Changing a minibinder against an SRCR domain-containing protein

Our target was an SRCR domain-containing protein from Actinomycetes, or possibly one domain of it. The site lay across several strands and their neighbouring loops, where aromatic and aliphatic side chains mingled with acidic ones.

The target sequence: MNESLPADVADVLAAVLNGDTLAHIALQRQVPHLSVRARCTCGCGTAYFQLDTGKVEAAPTGPGTVVAGEAQLVTEAGECPGEVLVFTQDGYLSWVEVCSWSDDLEVTLAAARHWLRTGS

The starting binder, 71 residues long: NVLERHIALFDELGAQITDPDHKRKVDKLKSNMEHQAGRLEEFGAPDAVWYEVLSRFLVKAIGIAERDARQ

Co-folded model of the target and the binder:
């Protein structure tokens, strides 16, 4: 499967998985093999992943569902309206979502790409 | 269960809050937490992950309650 990721997903994954840990390095190797199989219907932008596990090794994030990556969102005004969480299942990227702390901003994955510091 | 424990803590914090803007924010946090709990249930996440995810919302609610108490 060789589909390009939506821009919001690609930008968020690049920013969140930017660490030097073995887990982040291994997960970044999964990204070229990744596609989005579905989005949450609520409008938050949560992306559910699909990848061919025969093409790439599992990351060392552990068995079952794991929060494998996280990043705070910071607006240009310096507010923190939420965080992004990246989940793995048995070491493979499984989904990405946002946690919202805001009652007046719509914190979606699309908005989050702009608040993860765009110097990537 | 983990969700019920977090809901109870949210309700306790909300009862302490007097500023209506702070209460609105805590209520919204609770609603957002419950929304994410649905995905954790769908994917069969273990208790440790439930605590890890849900506590993020609770920490924010605690911060609001502390600010409320100081004003």
């Amino acid at each position: 499967m060789n589909e390009s990721l939506p821009a919001d997903v690609a930008d968020v994954l690049a920013a969140v998985l930017n660490g030097d840990t073995l887990a982040h390095i291994a997960l970044q190797r999964q990204v070229p093999h990744l596609s989005v199989r579905a989005r949450c219907t609520c409008g938050c932008g949560t992306a559910y992943f699909q990848l061919d596990t025969g093409k790439v090794e599992a990351a060392p994030t552990g068995p079952g569902t794991v929060v494998a990556g996280e990043a705070q969102l910071v607006t240009e005004a310096g507010e923190c309206p939420g965080e992004v969480l990246v989940f793995t299942q048995d070491g493979y990227l499984s989904w990405v979502e946002v946690c919202s702390w805001s009652d007046d901003l719509e914190v979606t994955l699309a908005a989050a790409r702009h608040w993860l510091r765009t110097g990537s | 269960n983990v969700l019920e424990r977090h809901i109870a803590l949210f309700d306790e914090l909300g009862a302490q809050i007097t500023d209506p803007d702070h209460k609105r924010k805590v209520d919204k946090l609770k609603s957002n937490m419950e929304h994410q709990a649905g995905r954790l249930e769908e994917f069969g996440a273990p208790d440790a992950v439930w605590y890890e995810v849900l506590s993020r919302f609770l920490v924010k609610a605690i911060g609001i309650a502390e600010r409320d108490a100081r004003q």

The binder met this surface with its second and third helices and the loop between them. Every structure here came from a prediction model, and every effect on binding from its assessment of the interface, so nothing was measured. Each variant was built on the current lead, initially the starting design, and compared with it.

1. Changing lysine 60 to leucine, in the third helix, gave a large predicted loss. The lysine had rested against the target's Trp101, whereas with leucine the binder could not be placed reliably. Perhaps this position needed a polar group.

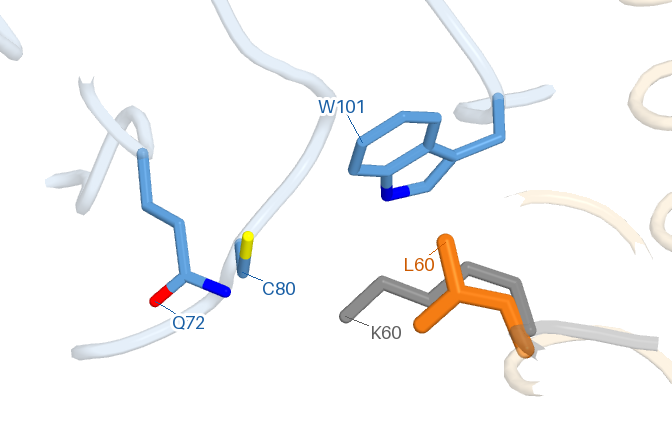
Lysine 60 to leucine, with the old side chain gray, the new one orange, and target residues Gln72, Cys80 and Trp101 blue. Each close-up shows one of several predicted models, with close polar atoms joined by dashes; a bond that most other predictions lack is treated as absent in the text.

2. This variant combined asparagine 32 to arginine, in the second helix, with lysine 60 to histidine. It ranked better and became the current lead. Asparagine had hydrogen-bonded to the backbone of target Ser100; arginine kept that bond and added others to the Ser100 side chain and Ser102 backbone. Histidine stayed against target Trp101. Arginine's reach and many hydrogen-bond donors plausibly suited this edge of the site, but neither change was tested alone.

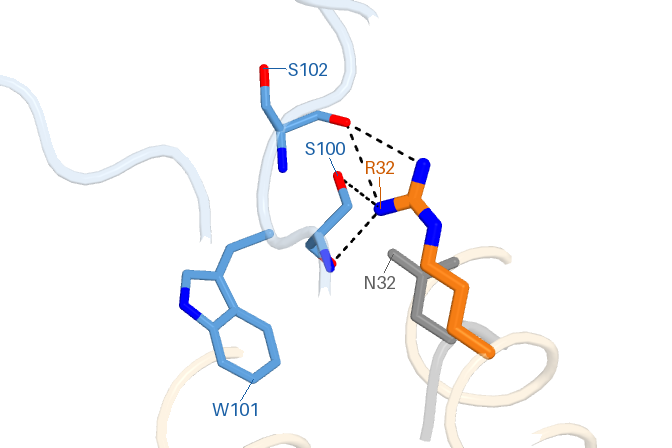
Asparagine 32 to arginine, beside target Ser100, Trp101 and Ser102.

3. With arginine 56 to asparagine, in the third helix, predicted affinity was far lower. Arginine had formed salt bridges with target Glu70 and Glu83 while lying against Leu85 and Trp101. The short, polar replacement probably could do neither job, and no dependable binding arrangement emerged.

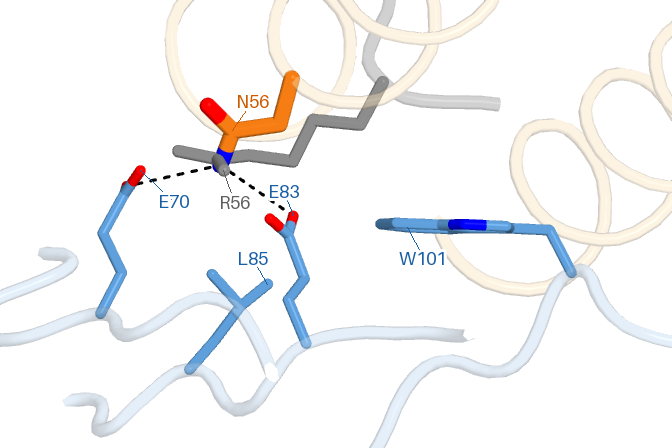
Arginine 56 to asparagine, with target Glu70, Glu83, Leu85 and Trp101.

4. Isoleucine 64 to valine, further along that helix, left the ranking about the same and was not kept. Neither side chain made lasting contact with the target.

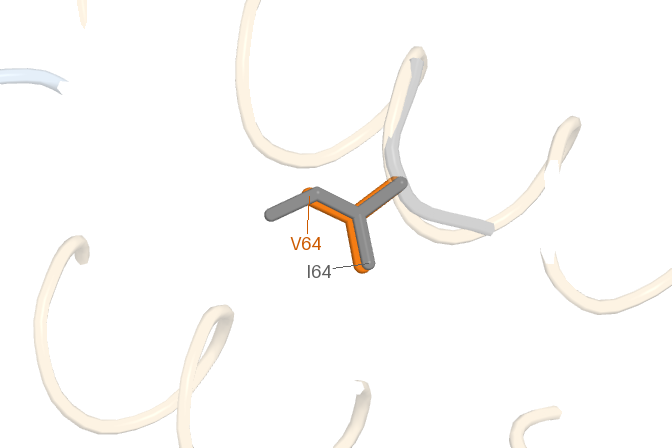
Isoleucine 64 to valine, with no target residue near enough to draw.

5. Changing arginine 56 to glutamate was expected to hurt greatly. The binder settled differently, with the glutamate against target Val67 and Phe87. A likely reason was repulsion from target Glu70 and Glu83, the arginine's former partners.

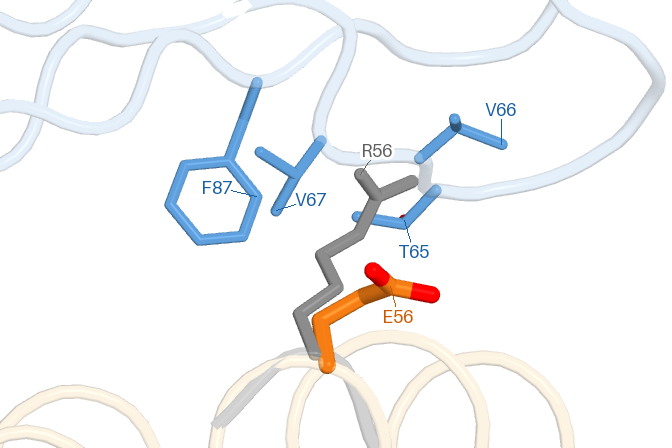
Arginine 56 to glutamate, with the old binder overlaid on the new pose near target Thr65, Val67 and Phe87.

6. Tryptophan 50 to histidine, in the third helix, brought a predicted gain and was carried forward. Neither residue steadily touched the target. Elsewhere, binder Arg39 gained a hydrogen bond to target Tyr48, while binder Gln36 lost one to target Glu97. That exchange did not clearly explain the result.

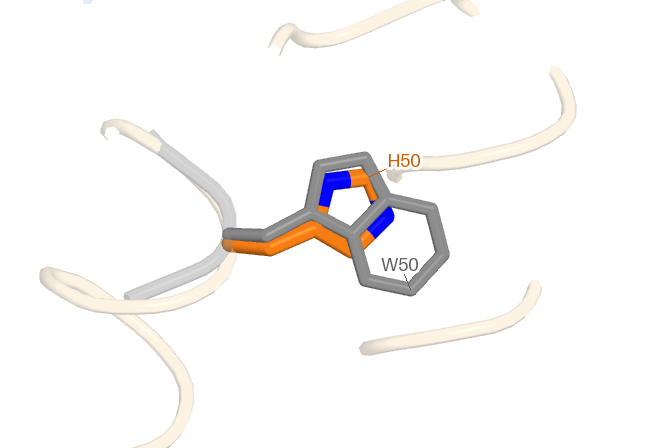
Tryptophan 50 to histidine, with no target residue within drawing range.

7. Next came glycine 14 to methionine, in the first helix, with glutamine 36 to alanine, in the second. The pair was expected to enhance affinity, and both entered the current lead. Position 14 stayed off the interface, and alanine only grazed target Glu97, on which glutamine had leaned. Both new residues favor helices, a possible explanation where the contacts offered none.

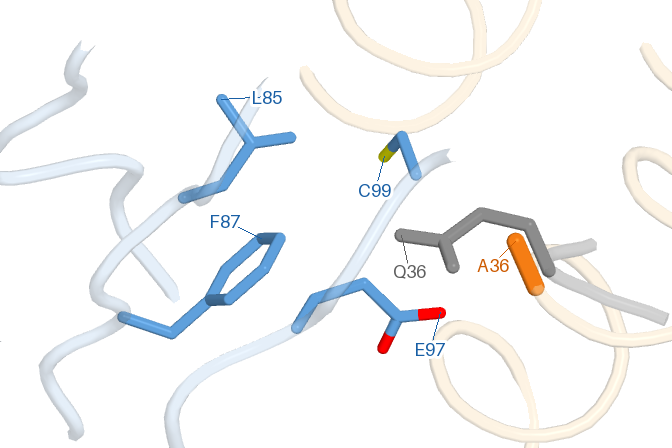
Glutamine 36 to alanine, near target Leu85, Phe87, Glu97 and Cys99.

8. Lysine 25 to tyrosine, in the second helix, together with glutamate 52 to tryptophan, in the third, ranked worse. Tyrosine added target Trp101 and Ser102 to lysine's contact with Asp103. Tryptophan removed a negative charge near target Glu70 and covered Val67, Glu70 and Leu85. However, binder Arg56 left target Leu85, and binder His35 left target Cys40, so the larger rings may have disturbed existing packing.

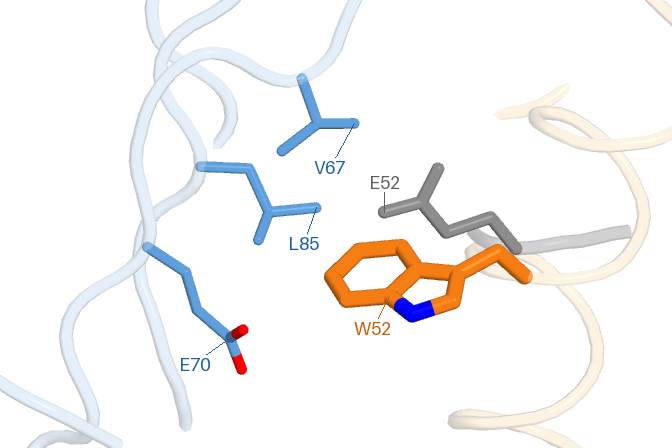
Glutamate 52 to tryptophan, with target Val67, Glu70 and Leu85.

9. Changing phenylalanine 57 to arginine, in the third helix, was expected to reduce affinity sharply. The ring had nestled against target Cys99 and Trp101, and without it the binder's placement became uncertain. This nonpolar patch probably accommodated a charge poorly.

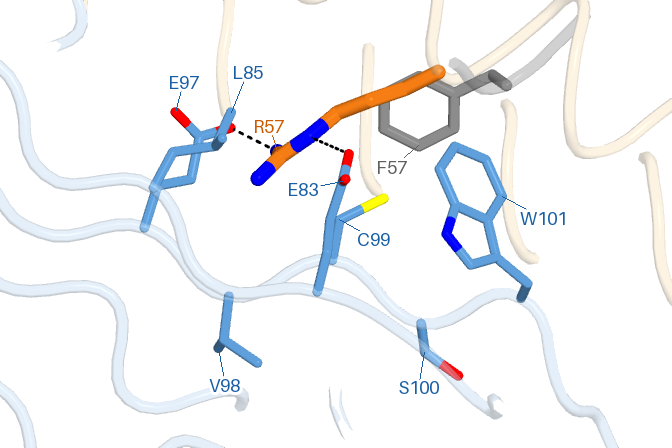
Phenylalanine 57 to arginine, among target residues including Leu85, Cys99 and Trp101.

10. Pairing lysine 25 to leucine with alanine 45 to isoleucine, in the loop, produced a large predicted loss. Position 25 still touched target Asp103, but position 45 switched from target Thr65 to Trp95. Binder Phe43 lost its backbone hydrogen bond to Thr65, and binder Leu40 came off target Phe87. The loop may have been crowded, though the two changes were not separated.

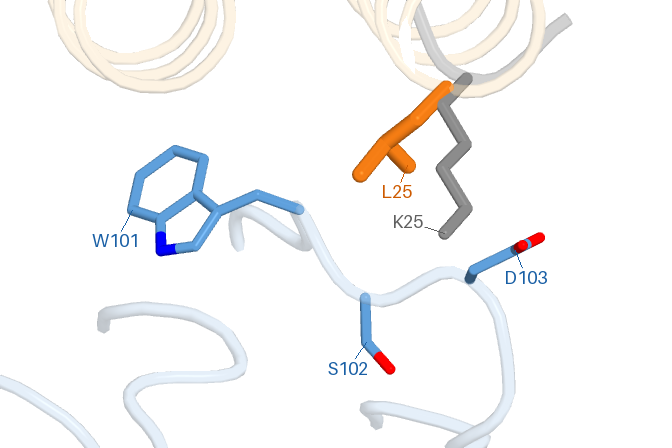
Lysine 25 to leucine, beside target Trp101, Ser102 and Asp103.

11. Arginine 39 to methionine, in the second helix, ranked far worse. Arginine had lain across target Thr46, Tyr48 and Glu97, forming a salt bridge with the glutamate. Methionine retained only Tyr48, suggesting that a long, flexible chain was insufficient without the charged tip.

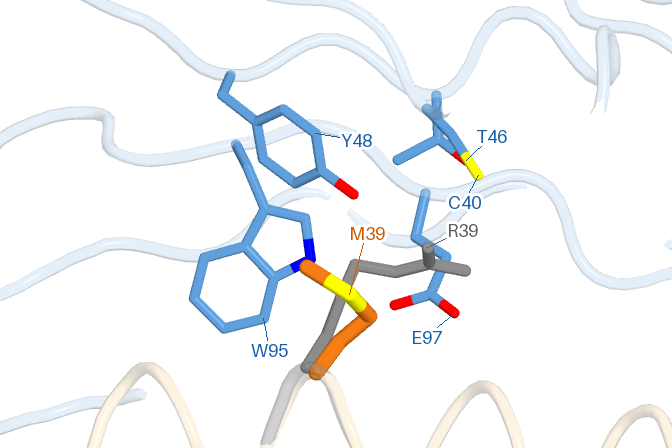
Arginine 39 to methionine, with target Thr46, Tyr48, Trp95 and Glu97.

12. For arginine 39 to leucine plus proline 46 to leucine, in the loop, predicted affinity was much lower. No trustworthy complex emerged. Proline had only brushed target Thr65, so losing arginine's bridge to target Glu97 was a plausible cause, although a looser loop could also have contributed.

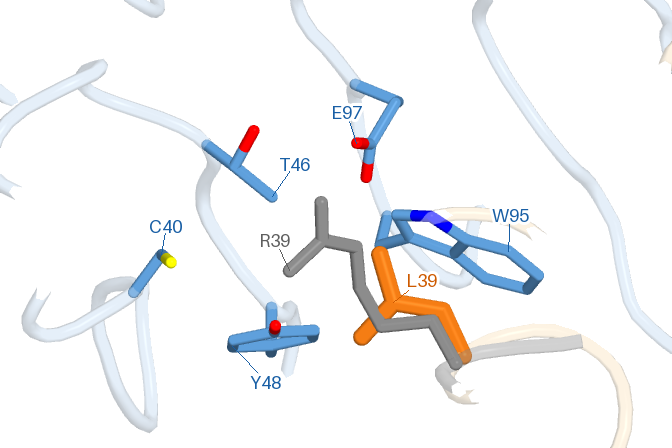
Arginine 39 to leucine, near target Thr46, Tyr48, Trp95 and Glu97.

13. Arginine 56 to leucine left predicted affinity essentially unchanged, and the current lead kept arginine. Leucine gave up the salt bridges but sat against target Glu83, Leu85 and Trp101. Set beside asparagine and glutamate, this suggested that nonpolar packing mattered here and that positive charge was dispensable.

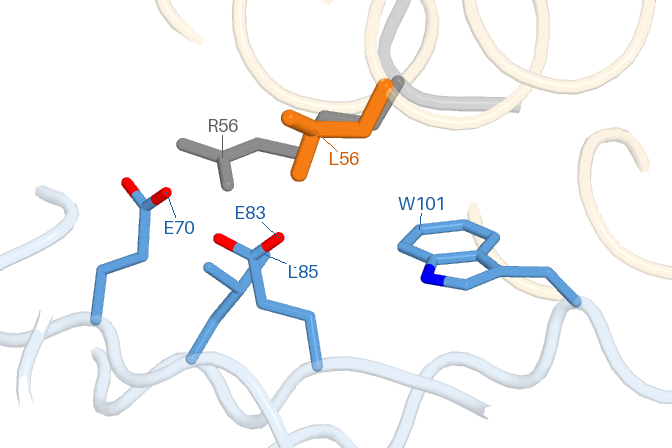
Arginine 56 to leucine, beside target Glu70, Glu83, Leu85 and Trp101.

14. Isoleucine 7 to arginine, in the first helix, made no appreciable difference to the ranking and was set aside. Neither residue engaged the target consistently.

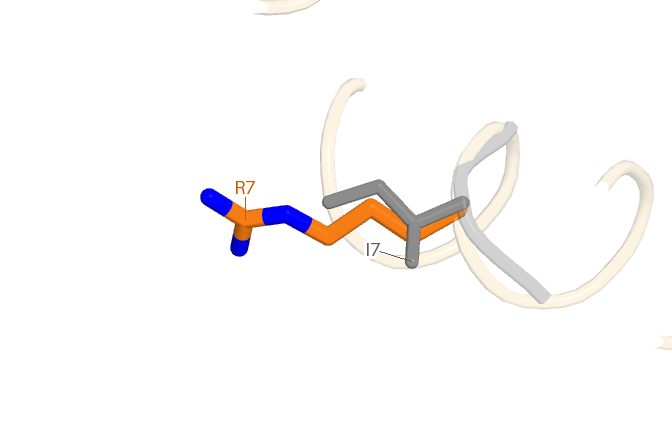
Isoleucine 7 to arginine, with no target residue close enough to show.

15. Phenylalanine 43 to aspartate and glycine 44 to tyrosine, where the second helix met the loop, were together expected to hurt. Aspartate preserved the backbone hydrogen bond to target Thr65 and contact with Trp95, but lost the ring's contact with Tyr48. Glycine had skimmed Thr65, and tyrosine found no steady partner. Losing either the ring or glycine's flexibility might have been responsible.

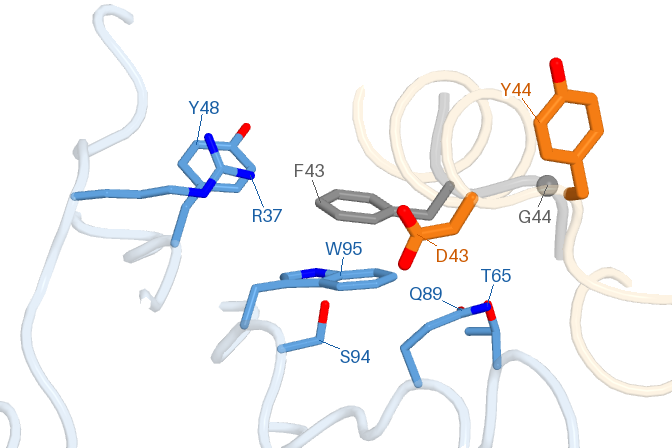
Phenylalanine 43 to aspartate and glycine 44 to tyrosine, with target residues including Tyr48, Thr65 and Trp95.

16. Phenylalanine 57 to tyrosine was expected to help, and this variant became the current lead. Unlike arginine earlier, tyrosine preserved the aromatic packing against target Cys99 and Trp101. No new contact accounted for the benefit of its hydroxyl.

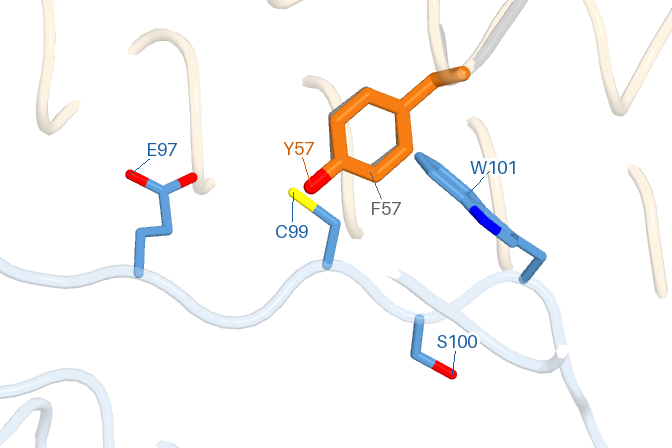
Phenylalanine 57 to tyrosine, near target Glu97, Cys99, Ser100 and Trp101.

17. Leucine 29 to isoleucine, in the second helix, combined with histidine 60 to phenylalanine, gave a steep predicted loss. Both positions still touched target Trp101, but histidine's hydrogen bond to it disappeared. This echoed the result with leucine at position 60, although isoleucine's different branching may also have mattered.

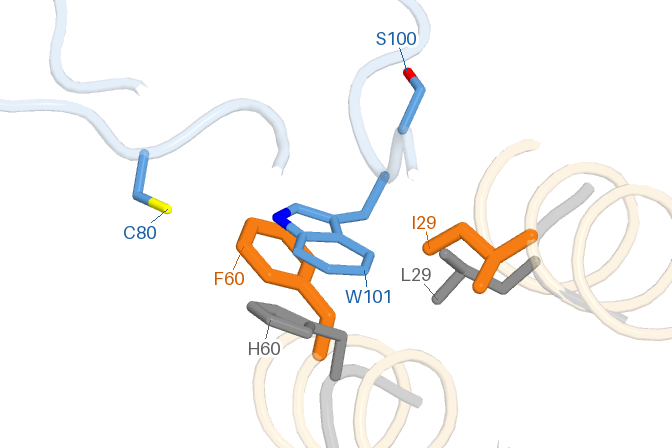
Histidine 60 to phenylalanine and leucine 29 to isoleucine, with target Cys80, Ser100 and Trp101.

18. With leucine 29 to arginine and phenylalanine 43 to leucine, the binder ranked far worse. Arginine kept the contact with target Trp101, bonded to its backbone and paired with target Asp103, but binder Arg24 lost its own bridge to that aspartate. Position 43 lost target Tyr48 and Thr65, touching the target's Arg39, Cys40 and Trp95. The new polar contacts apparently could not offset the rearranged packing.

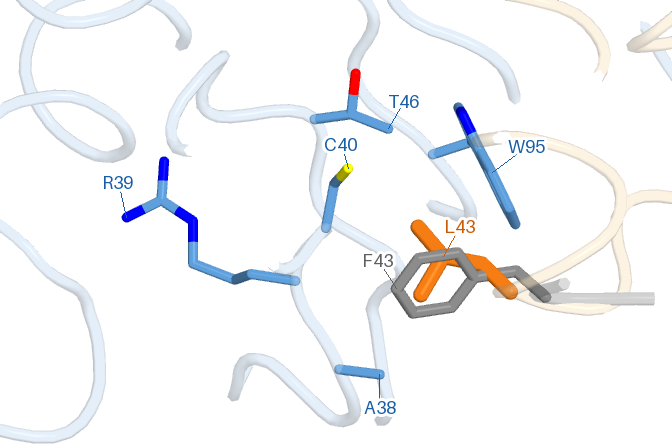
Phenylalanine 43 to leucine, with the old binder overlaid on the new pose beside target Arg39, Cys40 and Trp95.

19. Phenylalanine 43 to histidine with histidine 60 to asparagine was predicted to be roughly neutral and was not adopted. The new ring at position 43 maintained the contacts with target Tyr48, Trp95 and Thr65. Asparagine touched target Trp101 without a hydrogen bond, suggesting that polarity at position 60 mattered more than that particular bond.

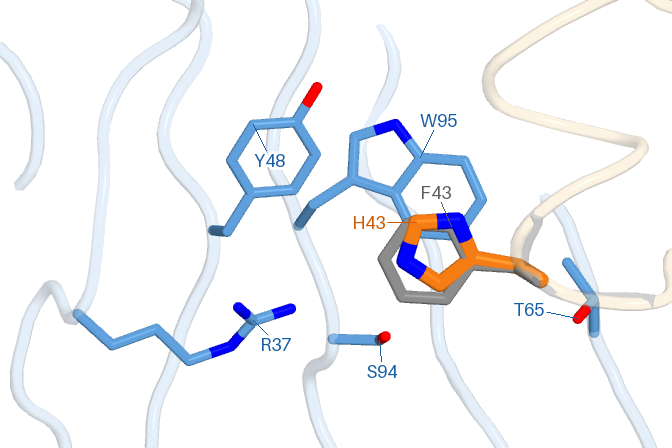
Phenylalanine 43 to histidine, among target residues including Tyr48, Thr65 and Trp95.

The best design overall was variant 16, which ranked far better than the start and had a confidently predicted interface. It carried glycine 14 to methionine, asparagine 32 to arginine, glutamine 36 to alanine, tryptophan 50 to histidine, phenylalanine 57 to tyrosine and lysine 60 to histidine.

Its sequence: NVLERHIALFDELMAQITDPDHKRKVDKLKSRMEHAAGRLEEFGAPDAVHYEVLSRYLVHAIGIAERDARQ

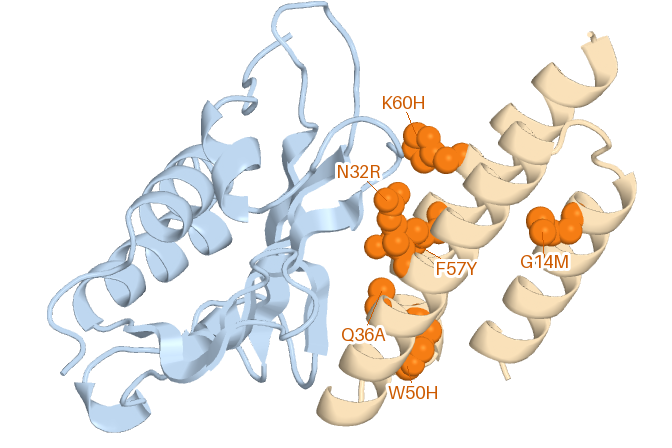
The whole final complex, with the target pale blue, the binder pale orange and side chains that differ from the start as orange spheres.

So what did this target want from a binder? Over the strands, the predictions favored arginine at binder position 39, paired with target Glu97, and a flat ring at 43 against target Tyr48 and Trp95, while binder Leu40 and Val53 covered target Phe87. Around target Trp101, they favored an aromatic residue at 57, preferably tyrosine, a polar one at 60, and enough hydrocarbon at 56 to reach target Leu85, as arginine and leucine both had. Binder Leu29 completed that packing, and Arg32, introduced alongside His60, hydrogen-bonded to target Ser100 and Ser102.

The predictions argued against an uncharged chain at binder position 39, a short polar or acidic residue at 56, arginine at 57 and a purely nonpolar residue at 60. Less certainly, because those changes came in pairs, they also disfavored replacing Leu29 or adding bulk in the binder's loop. New contacts were no guarantee of a predicted gain when established ones were lost.